The starting design is a 65-residue minibinder that lays its first and third helices against a helical face of a DUF4760 domain-containing protein from Gammaproteobacteria.

Target sequence: MEDALIGLAGLLIGILLNEYYRRSSRIEKYSSQVFEKRLEVYEGLMSEVKQAADIISDLVENPNIDVDKKKEIAFHAGLAVATYTDRHQFYLNEEISVHCTMVFIRTPDIFEETTNEQELKLFRMSTKETYEMIRSEAGIVELDSLFRSITKSSPGGELIEYYRKAKKAHARKA

Starting binder sequence: MEEQKFAKIALRLFLKWFKKNPEAFEKVLEKHGDDFEFVLDNIDDPDKSAEIFDLLYKLYTEARQ

Co-folded model of the target and the binder:
Amino acid sequence: MEDALIGLAGLLIGILLNEYYRRSSRIEKYSSQVFEKRLEVYEGLMSEVKQAADIISDLVENPNIDVDKKKEIAFHAGLAVATYTDRHQFYLNEEISVHCTMVFIRTPDIFEETTNEQELKLFRMSTKETYEMIRSEAGIVELDSLFRSITKSSPGGELIEYYRKAKKAHARKA
Amino acid sequence: MEEQKFAKIALRLFLKWFKKNPEAFEKVLEKHGDDFEFVLDNIDDPDKSAEIFDLLYKLYTEARQ
Repeated sequence: MEDALIGLAGLLIGILLNEYYRRSSRIEKYSSQVFEKRLEVYEGLMSEVKQAADIISDLVENPNIDVDKKKEIAFHAGLAVATYTDRHQFYLNEEISVHCTMVFIRTPDIFEETTNEQELKLFRMSTKETYEMIRSEAGIVELDSLFRSITKSSPGGELIEYYRKAKKAHARKA
Repeated sequence: MEEQKFAKIALRLFLKWFKKNPEAFEKVLEKHGDDFEFVLDNIDDPDKSAEIFDLLYKLYTEARQ
């Protein structure tokens, strides 16, 4: 009777361990897919911002487009960035999403009877800041993916704390 | 109305940012709570979109500082 109970306990333990490993494999796969999607989304955001900034630069350099048309084109360039950030907001850092939207919300104000040089300077500085923020955040996403793989292989809480310190230092430096 | 669409997107992103950054939200409420309330009360009024753009930009510049 005791031998049968010991055998049953061994079977139950084996079943629980096998189920644990199976669930761990699923979690790792889904986590990797999310990080890959985040990288894709940040690359797309960079492309959208660069495309919109190129449109603004073209408008600045073109004397043959009237001011009201320049304002309209500038507005729609910004709306494209805002629409992209809203569509992908699940994957994007919240501050970057707001920043990208606010950088373009004033772009029509660049185009008055003469180019508003102060608004243009502000826009160019803010756009440069936007590129730096996106690059920094994309690097953090790559680091998170790496450490999640290591953490699943290593059961130590100390490794998790080291990772958190490295991530915080990287984001703060920008 | 595309201006209204832009304003609604901007407000949505602000609210998500404030949820994750309560210090920024408190700063806005402390100095510019009336401006933020105006945005919330008028977001569905297409005639207010230009004022909402100006207020959102003001709130953004204050909150990030």

All structures and outcomes here come from computational prediction, not from an assay.

On binder helix 1, F6 sits in a largely nonpolar patch around target F75, L79 and I105, while I9 and R12 meet target D86. On helix 3, F53, L56, Y57 and Y60 cover the neighboring surface, including target M102 and I105, and R64 pairs with target E129. Every target residue discussed is numbered 75 or higher, and lower numbers belong to the binder. Each candidate is made from and compared with the current lead, initially the starting design.

## Candidate 1: F6M

F6M puts a flexible chain in place of the ring touching target F75, G78, L79, A82, T101 and I105. The predicted effect is neutral, and the lead stands. Methionine loses G78 and T101 but keeps the rest, apparently enough nonpolar contact to serve.

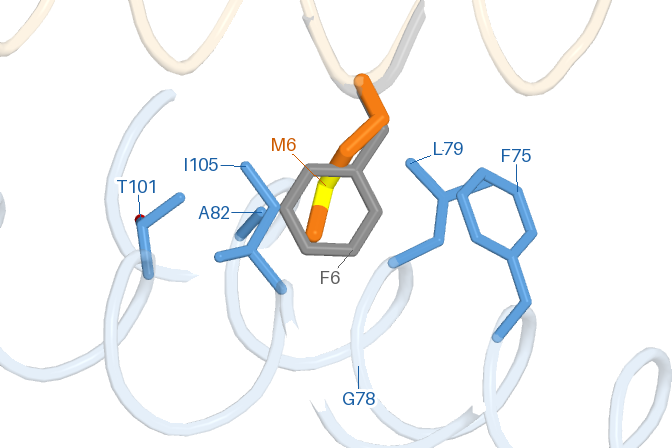
F6M amid target F75, L79 and I105, with the old binder laid onto the new pose, the old side chain gray, the new one orange and target residues blue. The close-ups each come from a single predicted structure, whose polar contacts are dashed; the discussion ignores those that don't recur across predictions.

## Candidate 2: I9P/Y57W

I9 rests on target A82 and D86, and Y57 on I105 and R106. The double substitution scores far below the current lead. No reliable pose emerges. Proline, which lacks a backbone hydrogen-bond donor, may disrupt helix 1, although this pair alone cannot assign the blame.

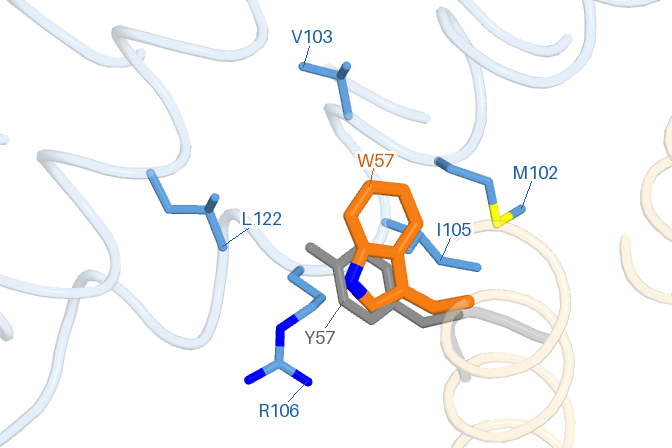
Y57W near target I105 and R106, with the variant laid onto the earlier pose.

## Candidate 3: F6M/A10P

F6M revisits the nonpolar patch, while A10P replaces an alanine that only grazes target T101 and M102. The calculation strongly disfavors the pair and cannot place the binder with confidence. Since F6M alone is neutral, the likely cause is proline distorting helix 1.

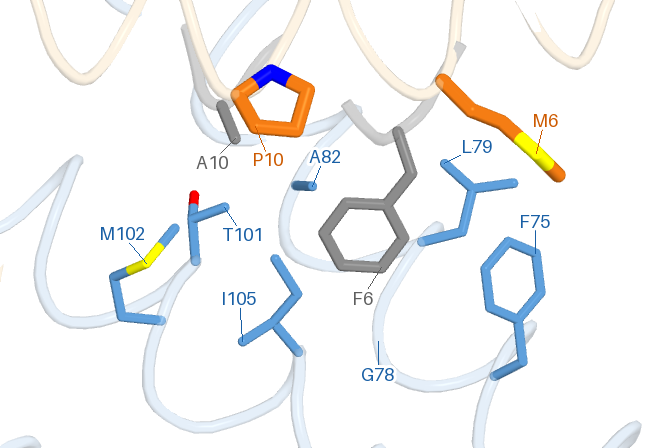
F6M/A10P near target F75, T101 and M102, overlaid on the earlier pose.

## Candidate 4: R12Y

R12 lies against target D86 and forms a salt bridge with it. The predicted effect of R12Y is strongly negative, and the pose becomes uncertain. Tyrosine cannot supply a positive charge, which suggests that the charge pair matters.

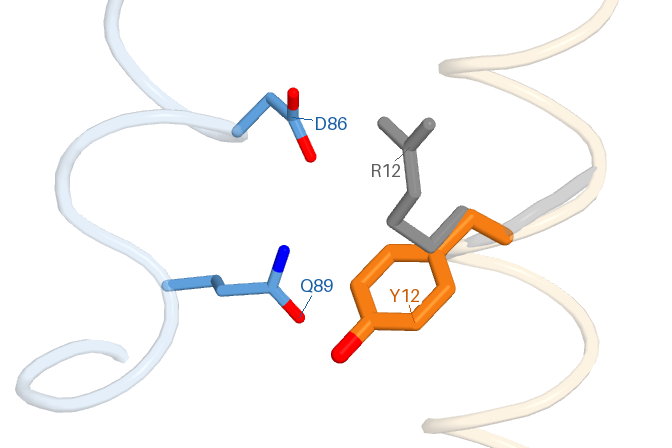
R12Y beside target D86 and Q89, overlaid on the earlier pose.

## Candidate 5: E2P/L13M

E2 touches target F75, H76 and L79, hydrogen-bonding to H76, and L13 touches T85, Q89 and S97. This candidate scores about level with the current lead and is not kept.

P2 retains only F75, while M13 meets D86, Q89, S97 and V98. Binder K5 gains L79, and R12 loses its packing against D86. Proline is probably tolerated here because a helix's first turn does not need its missing donor.

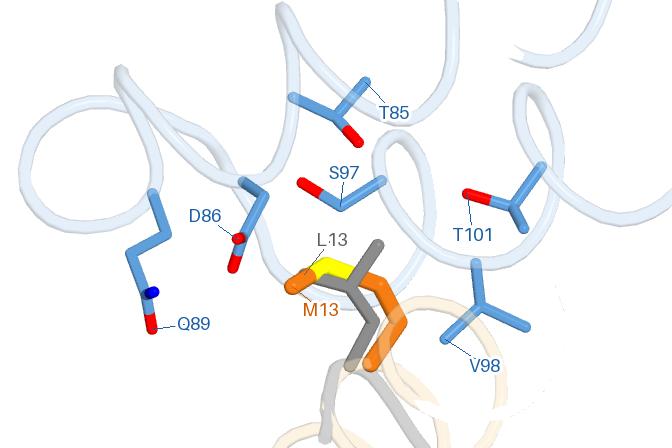
L13M among target D86, Q89, S97 and V98.

## Candidate 6: Y57W

Y57W alone enlarges the ring lying on target I105 and R106. The calculation shows no clear preference, so tyrosine stays. Tryptophan keeps R106 and exchanges I105 for M102 and L122, seemingly an even trade. This points to I9P as the damaging substitution in candidate 2.

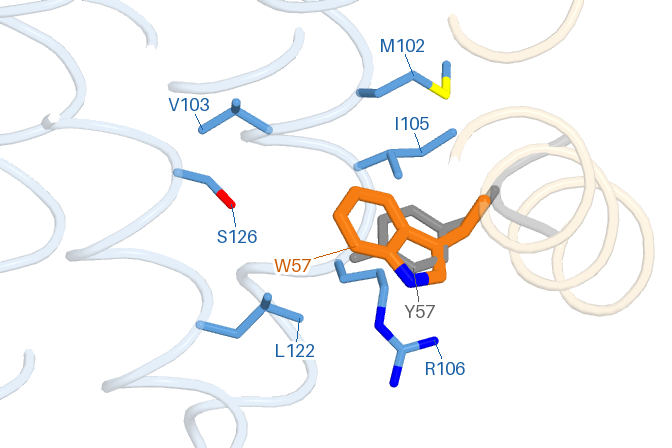
Y57W with target M102, I105, R106 and L122.

## Candidate 7: I9G/R64E

I9G removes the side chain touching target A82 and D86, and R64E reverses the charge paired with E129. Together they score far below the current lead, with no dependable pose. Either could be responsible, since glycine tends to destabilize helices and glutamate should repel E129.

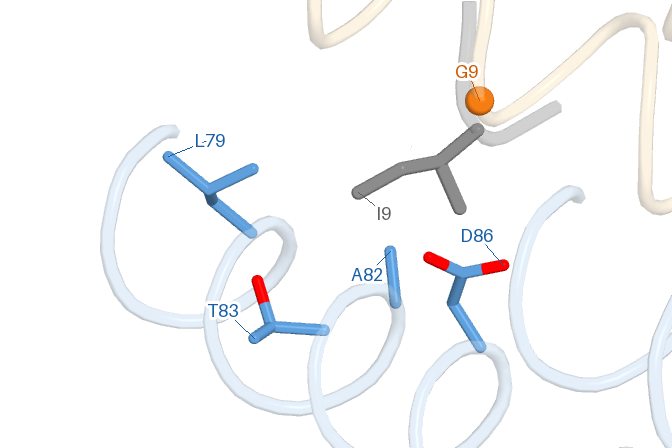
I9G near target A82 and D86, overlaid on the earlier pose.

## Candidate 8: R12P

R12P replaces the salt-bridge partner of target D86. It is strongly disfavored, and the binder's placement is unresolved. Proline may bend the helix, but tyrosine also fares badly here, so the lost charge is a plausible common cause.

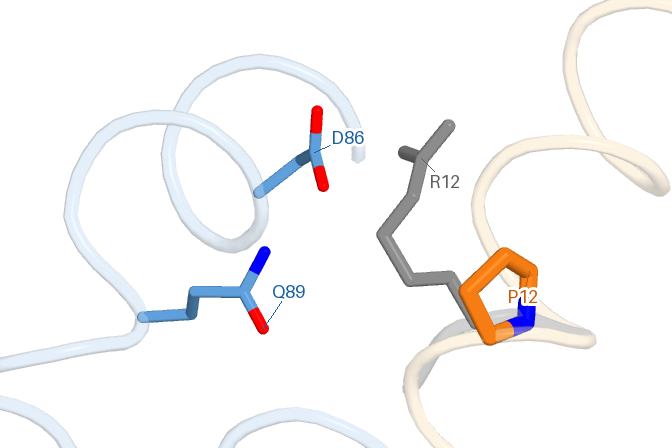
R12P beside target D86 and Q89.

## Candidate 9: L13F

L13F puts a ring where leucine meets target T85, Q89 and S97. The predicted effect is negative. F13 adds contacts with D86 and V98, while R12 loses its packing on D86 and K16 its hydrogen bond to the Q89 backbone. A rigid nonpolar ring may suit this rather polar site poorly, despite touching more of it.

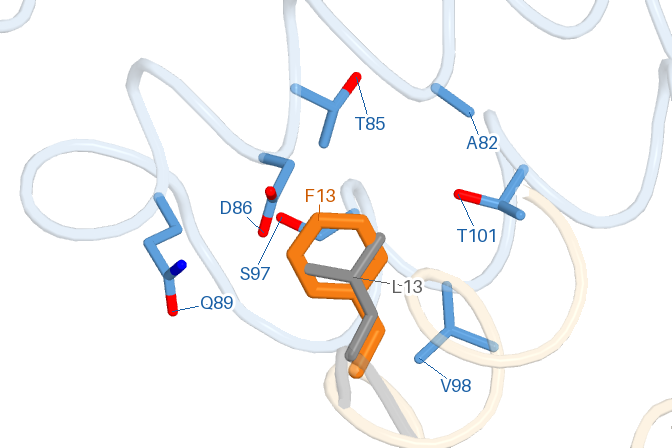
L13F among target T85, D86, Q89, S97 and V98.

## Candidate 10: I9F/R12M/W17I

These substitutions alter I9 at target A82 and D86, R12 at D86, and W17 at E94, E95 and V98. The candidate scores far below the current lead. Without a trustworthy pose, the lost salt bridge is a reasonable suspect, but its effect cannot be separated from the other changes.

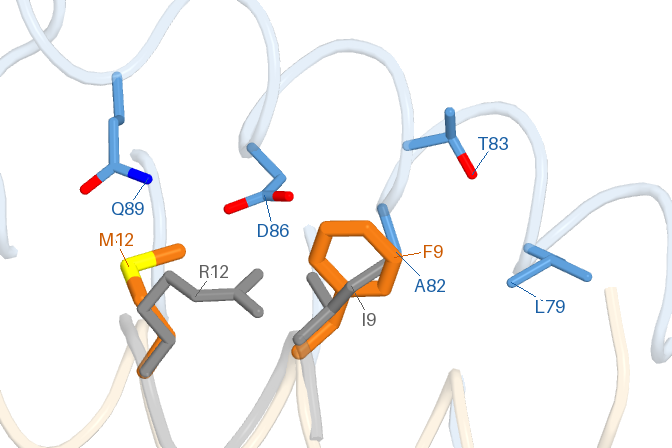
I9F and R12M near target A82 and D86, overlaid on the earlier pose.

## Candidate 11: I9Y

I9Y exchanges the branched side chain on target A82 and D86 for an aromatic one. The calculation strongly disfavors it and gives no reliable pose. The site may need a compact hydrophobic side chain, which would also fit the candidates carrying proline, glycine or phenylalanine there.

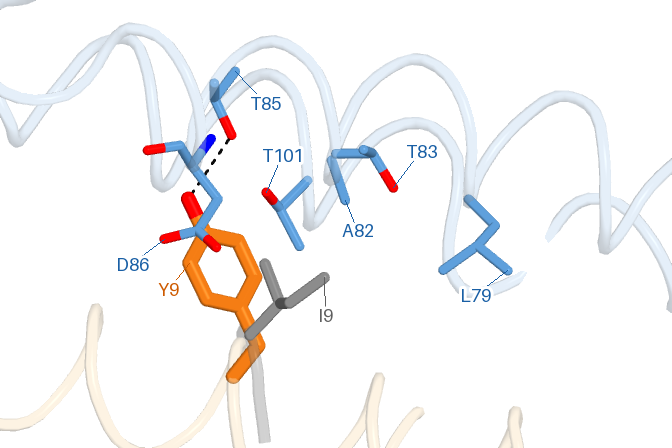
I9Y near target L79, A82 and D86.

## Candidate 12: L13Q

L13Q offers an amide where leucine touches target T85, Q89 and S97. It scores above the starting design and becomes the current lead.

Q13 hydrogen-bonds to T85 and T101 and rests against S97 and V98, and binder K5 gains L79. Satisfying the threonine hydroxyls, which leucine, methionine and phenylalanine do not do, probably explains the gain. It comes despite lost packing of R12 on D86 and F14 on M102, and a lost K16 bond to the Q89 backbone. The similar losses in candidate 9 are therefore unlikely to explain that result alone.

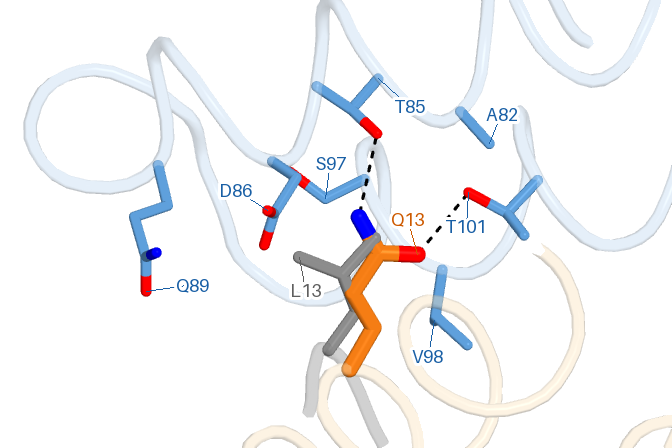
L13Q among target T85, S97, V98 and T101.

## Candidate 13: E3W/A10T/R64N

E3 touches target F75, A10 lies at the edge of T101, M102 and I105, and R64 pairs with E129. The predicted effect of changing all three is strongly negative.

W3 keeps F75 and T10 meets M102, but N64 has no stable partner. On helix 3, D54 also loses a salt bridge to R106, and L56 and Y57 lose M102. Crowding by threonine or loss of the arginine's anchor might shift that helix.

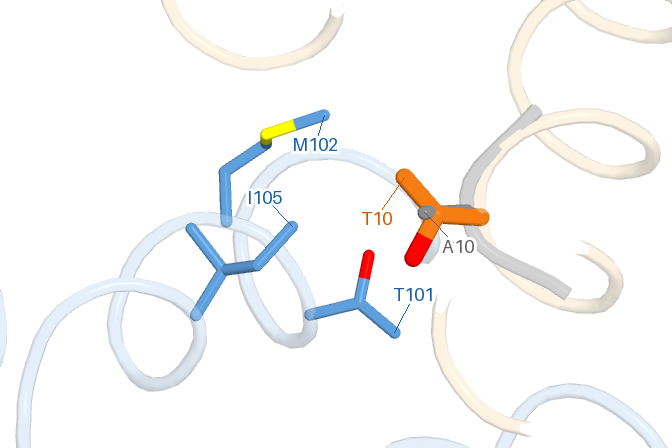
A10T facing target T101, M102 and I105.

## Candidate 14: F6M/Y57H

F6 fills the patch around target F75 and L79, and Y57 now touches M102, I105 and R106. This pair of substitutions is favored, and both join Q13 in the current lead.

M6 keeps all its predecessor's partners except G78, H57 keeps those of tyrosine, and binder F14 regains M102. These small differences do not clearly explain the gain, and neither substitution is tested alone in this background.

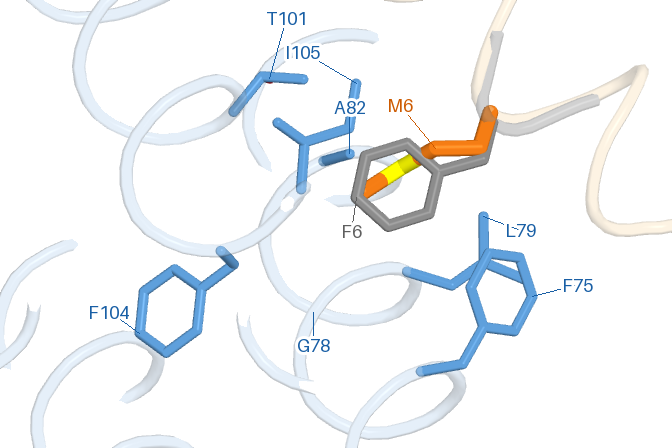
F6M amid target F75, L79, A82 and I105.

## Candidate 15: E2W/Y60L

E2 touches target F75 and L79 and hydrogen-bonds to H76. Y60 lies on V98, H99 and M102 and hydrogen-bonds to H99. With both replaced, the design scores far below the current lead.

W2 touches H76 and L79, and L60 keeps V98 and M102, but both hydrogen bonds vanish, a likely cost. M6 also loses T101, and Q13 and F14 lose V98. New polar links from W17 and R64 to target E95 evidently do not compensate.

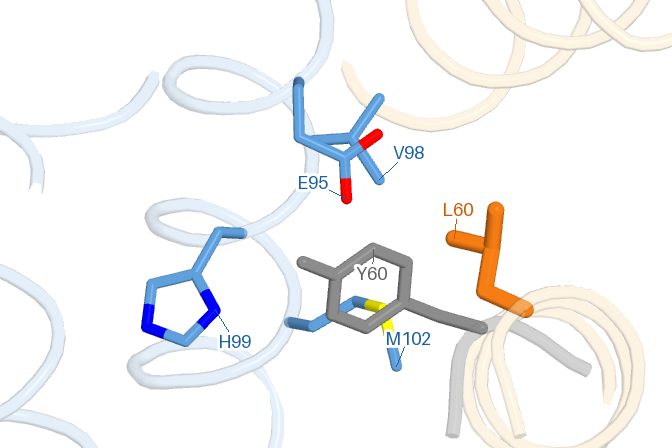
Y60L beside target V98, H99 and M102.

## Candidate 16: K5Y/W17F/Y60F

K5 touches target L79, W17 covers E95 and V98, and Y60 supplies the hydrogen bond to H99. The combination is strongly disfavored.

Y5 keeps L79, F17 loses V98, and F60 preserves the packing without the hydrogen bond. M6 again loses T101. The missing H99 bond recurs from candidate 15, suggesting that the tyrosine hydroxyl matters, though neither candidate isolates it.

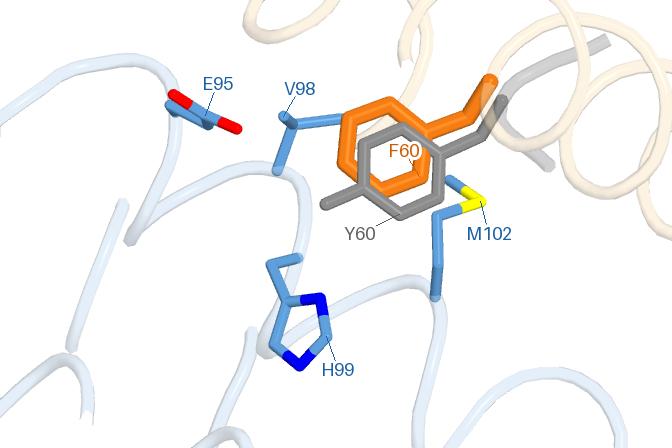
Y60F beside target V98, H99 and M102.

## Candidate 17: T61F

T61F changes a helix 3 residue with no persistent target contact. The predicted effect is positive, and the substitution is carried forward. F61 lies against target H99 and M102, while H57 gives up M102. The ring probably helps by covering surface that threonine is too short to reach.

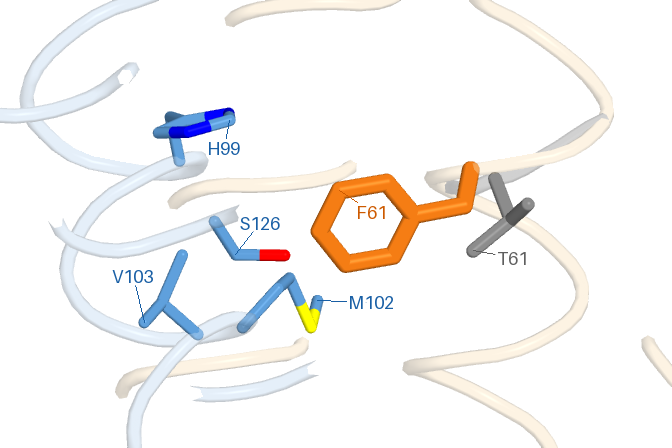
T61F near target H99, M102, V103 and S126.

## Candidate 18: M6F/F14L/H57Y

Two starting residues return, replacing M6 on target F75, L79, A82 and I105, and H57 on I105 and R106. F14L shrinks the side chain on V98 and M102. The candidate scores above the current lead and replaces it.

F6 adds G78 and T101, while L14 and Y57 keep their predecessors' partners. Binder A10 gains M102, and L56 gains I105. Leucine may let the helices settle closer to the target, but the credit belongs to the combination.

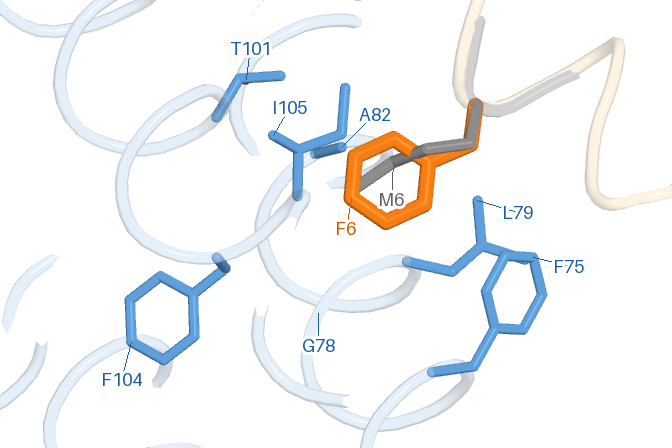
M6F amid target F75, G78, L79, T101 and I105.

## The resulting design

Candidate 18 is the best overall. It differs from the start by L13Q/F14L/T61F, scores far above it, and has a confidently predicted interface.

Final binder sequence: MEEQKFAKIALRQLLKWFKKNPEAFEKVLEKHGDDFEFVLDNIDDPDKSAEIFDLLYKLYFEARQ

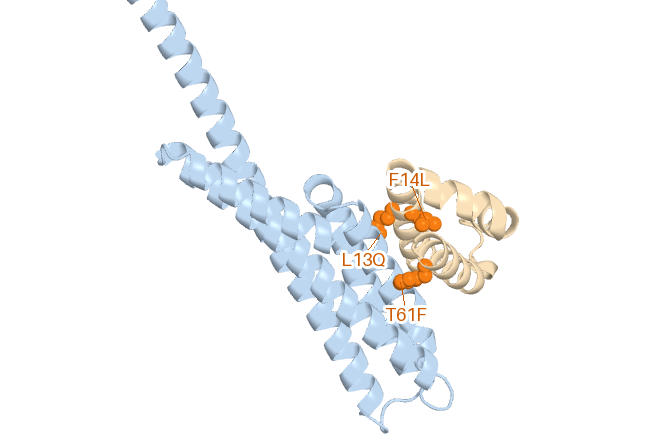
The final complex, with the target pale blue, the binder pale orange and the side chains changed by L13Q/F14L/T61F as orange spheres.

The predictions favor a nonpolar center with well-placed polar partners. On binder helix 1, this means phenylalanine or methionine at 6 for the target's F75 patch, isoleucine at 9, a small alanine at 10, arginine at 12 for D86, and glutamine at 13 for T85 and T101. L14 and W17 cover target V98 in the best combination.

On helix 3, they favor an aromatic residue at 57 and phenylalanine at 61 against target H99 and M102. They also support keeping Y60 for its hydrogen bond to H99 and R64 for the acidic E95 and E129, although that evidence comes from combined substitutions.

The calculation disfavors designs with proline inside helix 1, aromatic rings at 9 or 13, or no positive charge at 12. Added bulk is favored where it reaches unused surface, as at 61, and is no general substitute for a matched charge or hydrogen bond.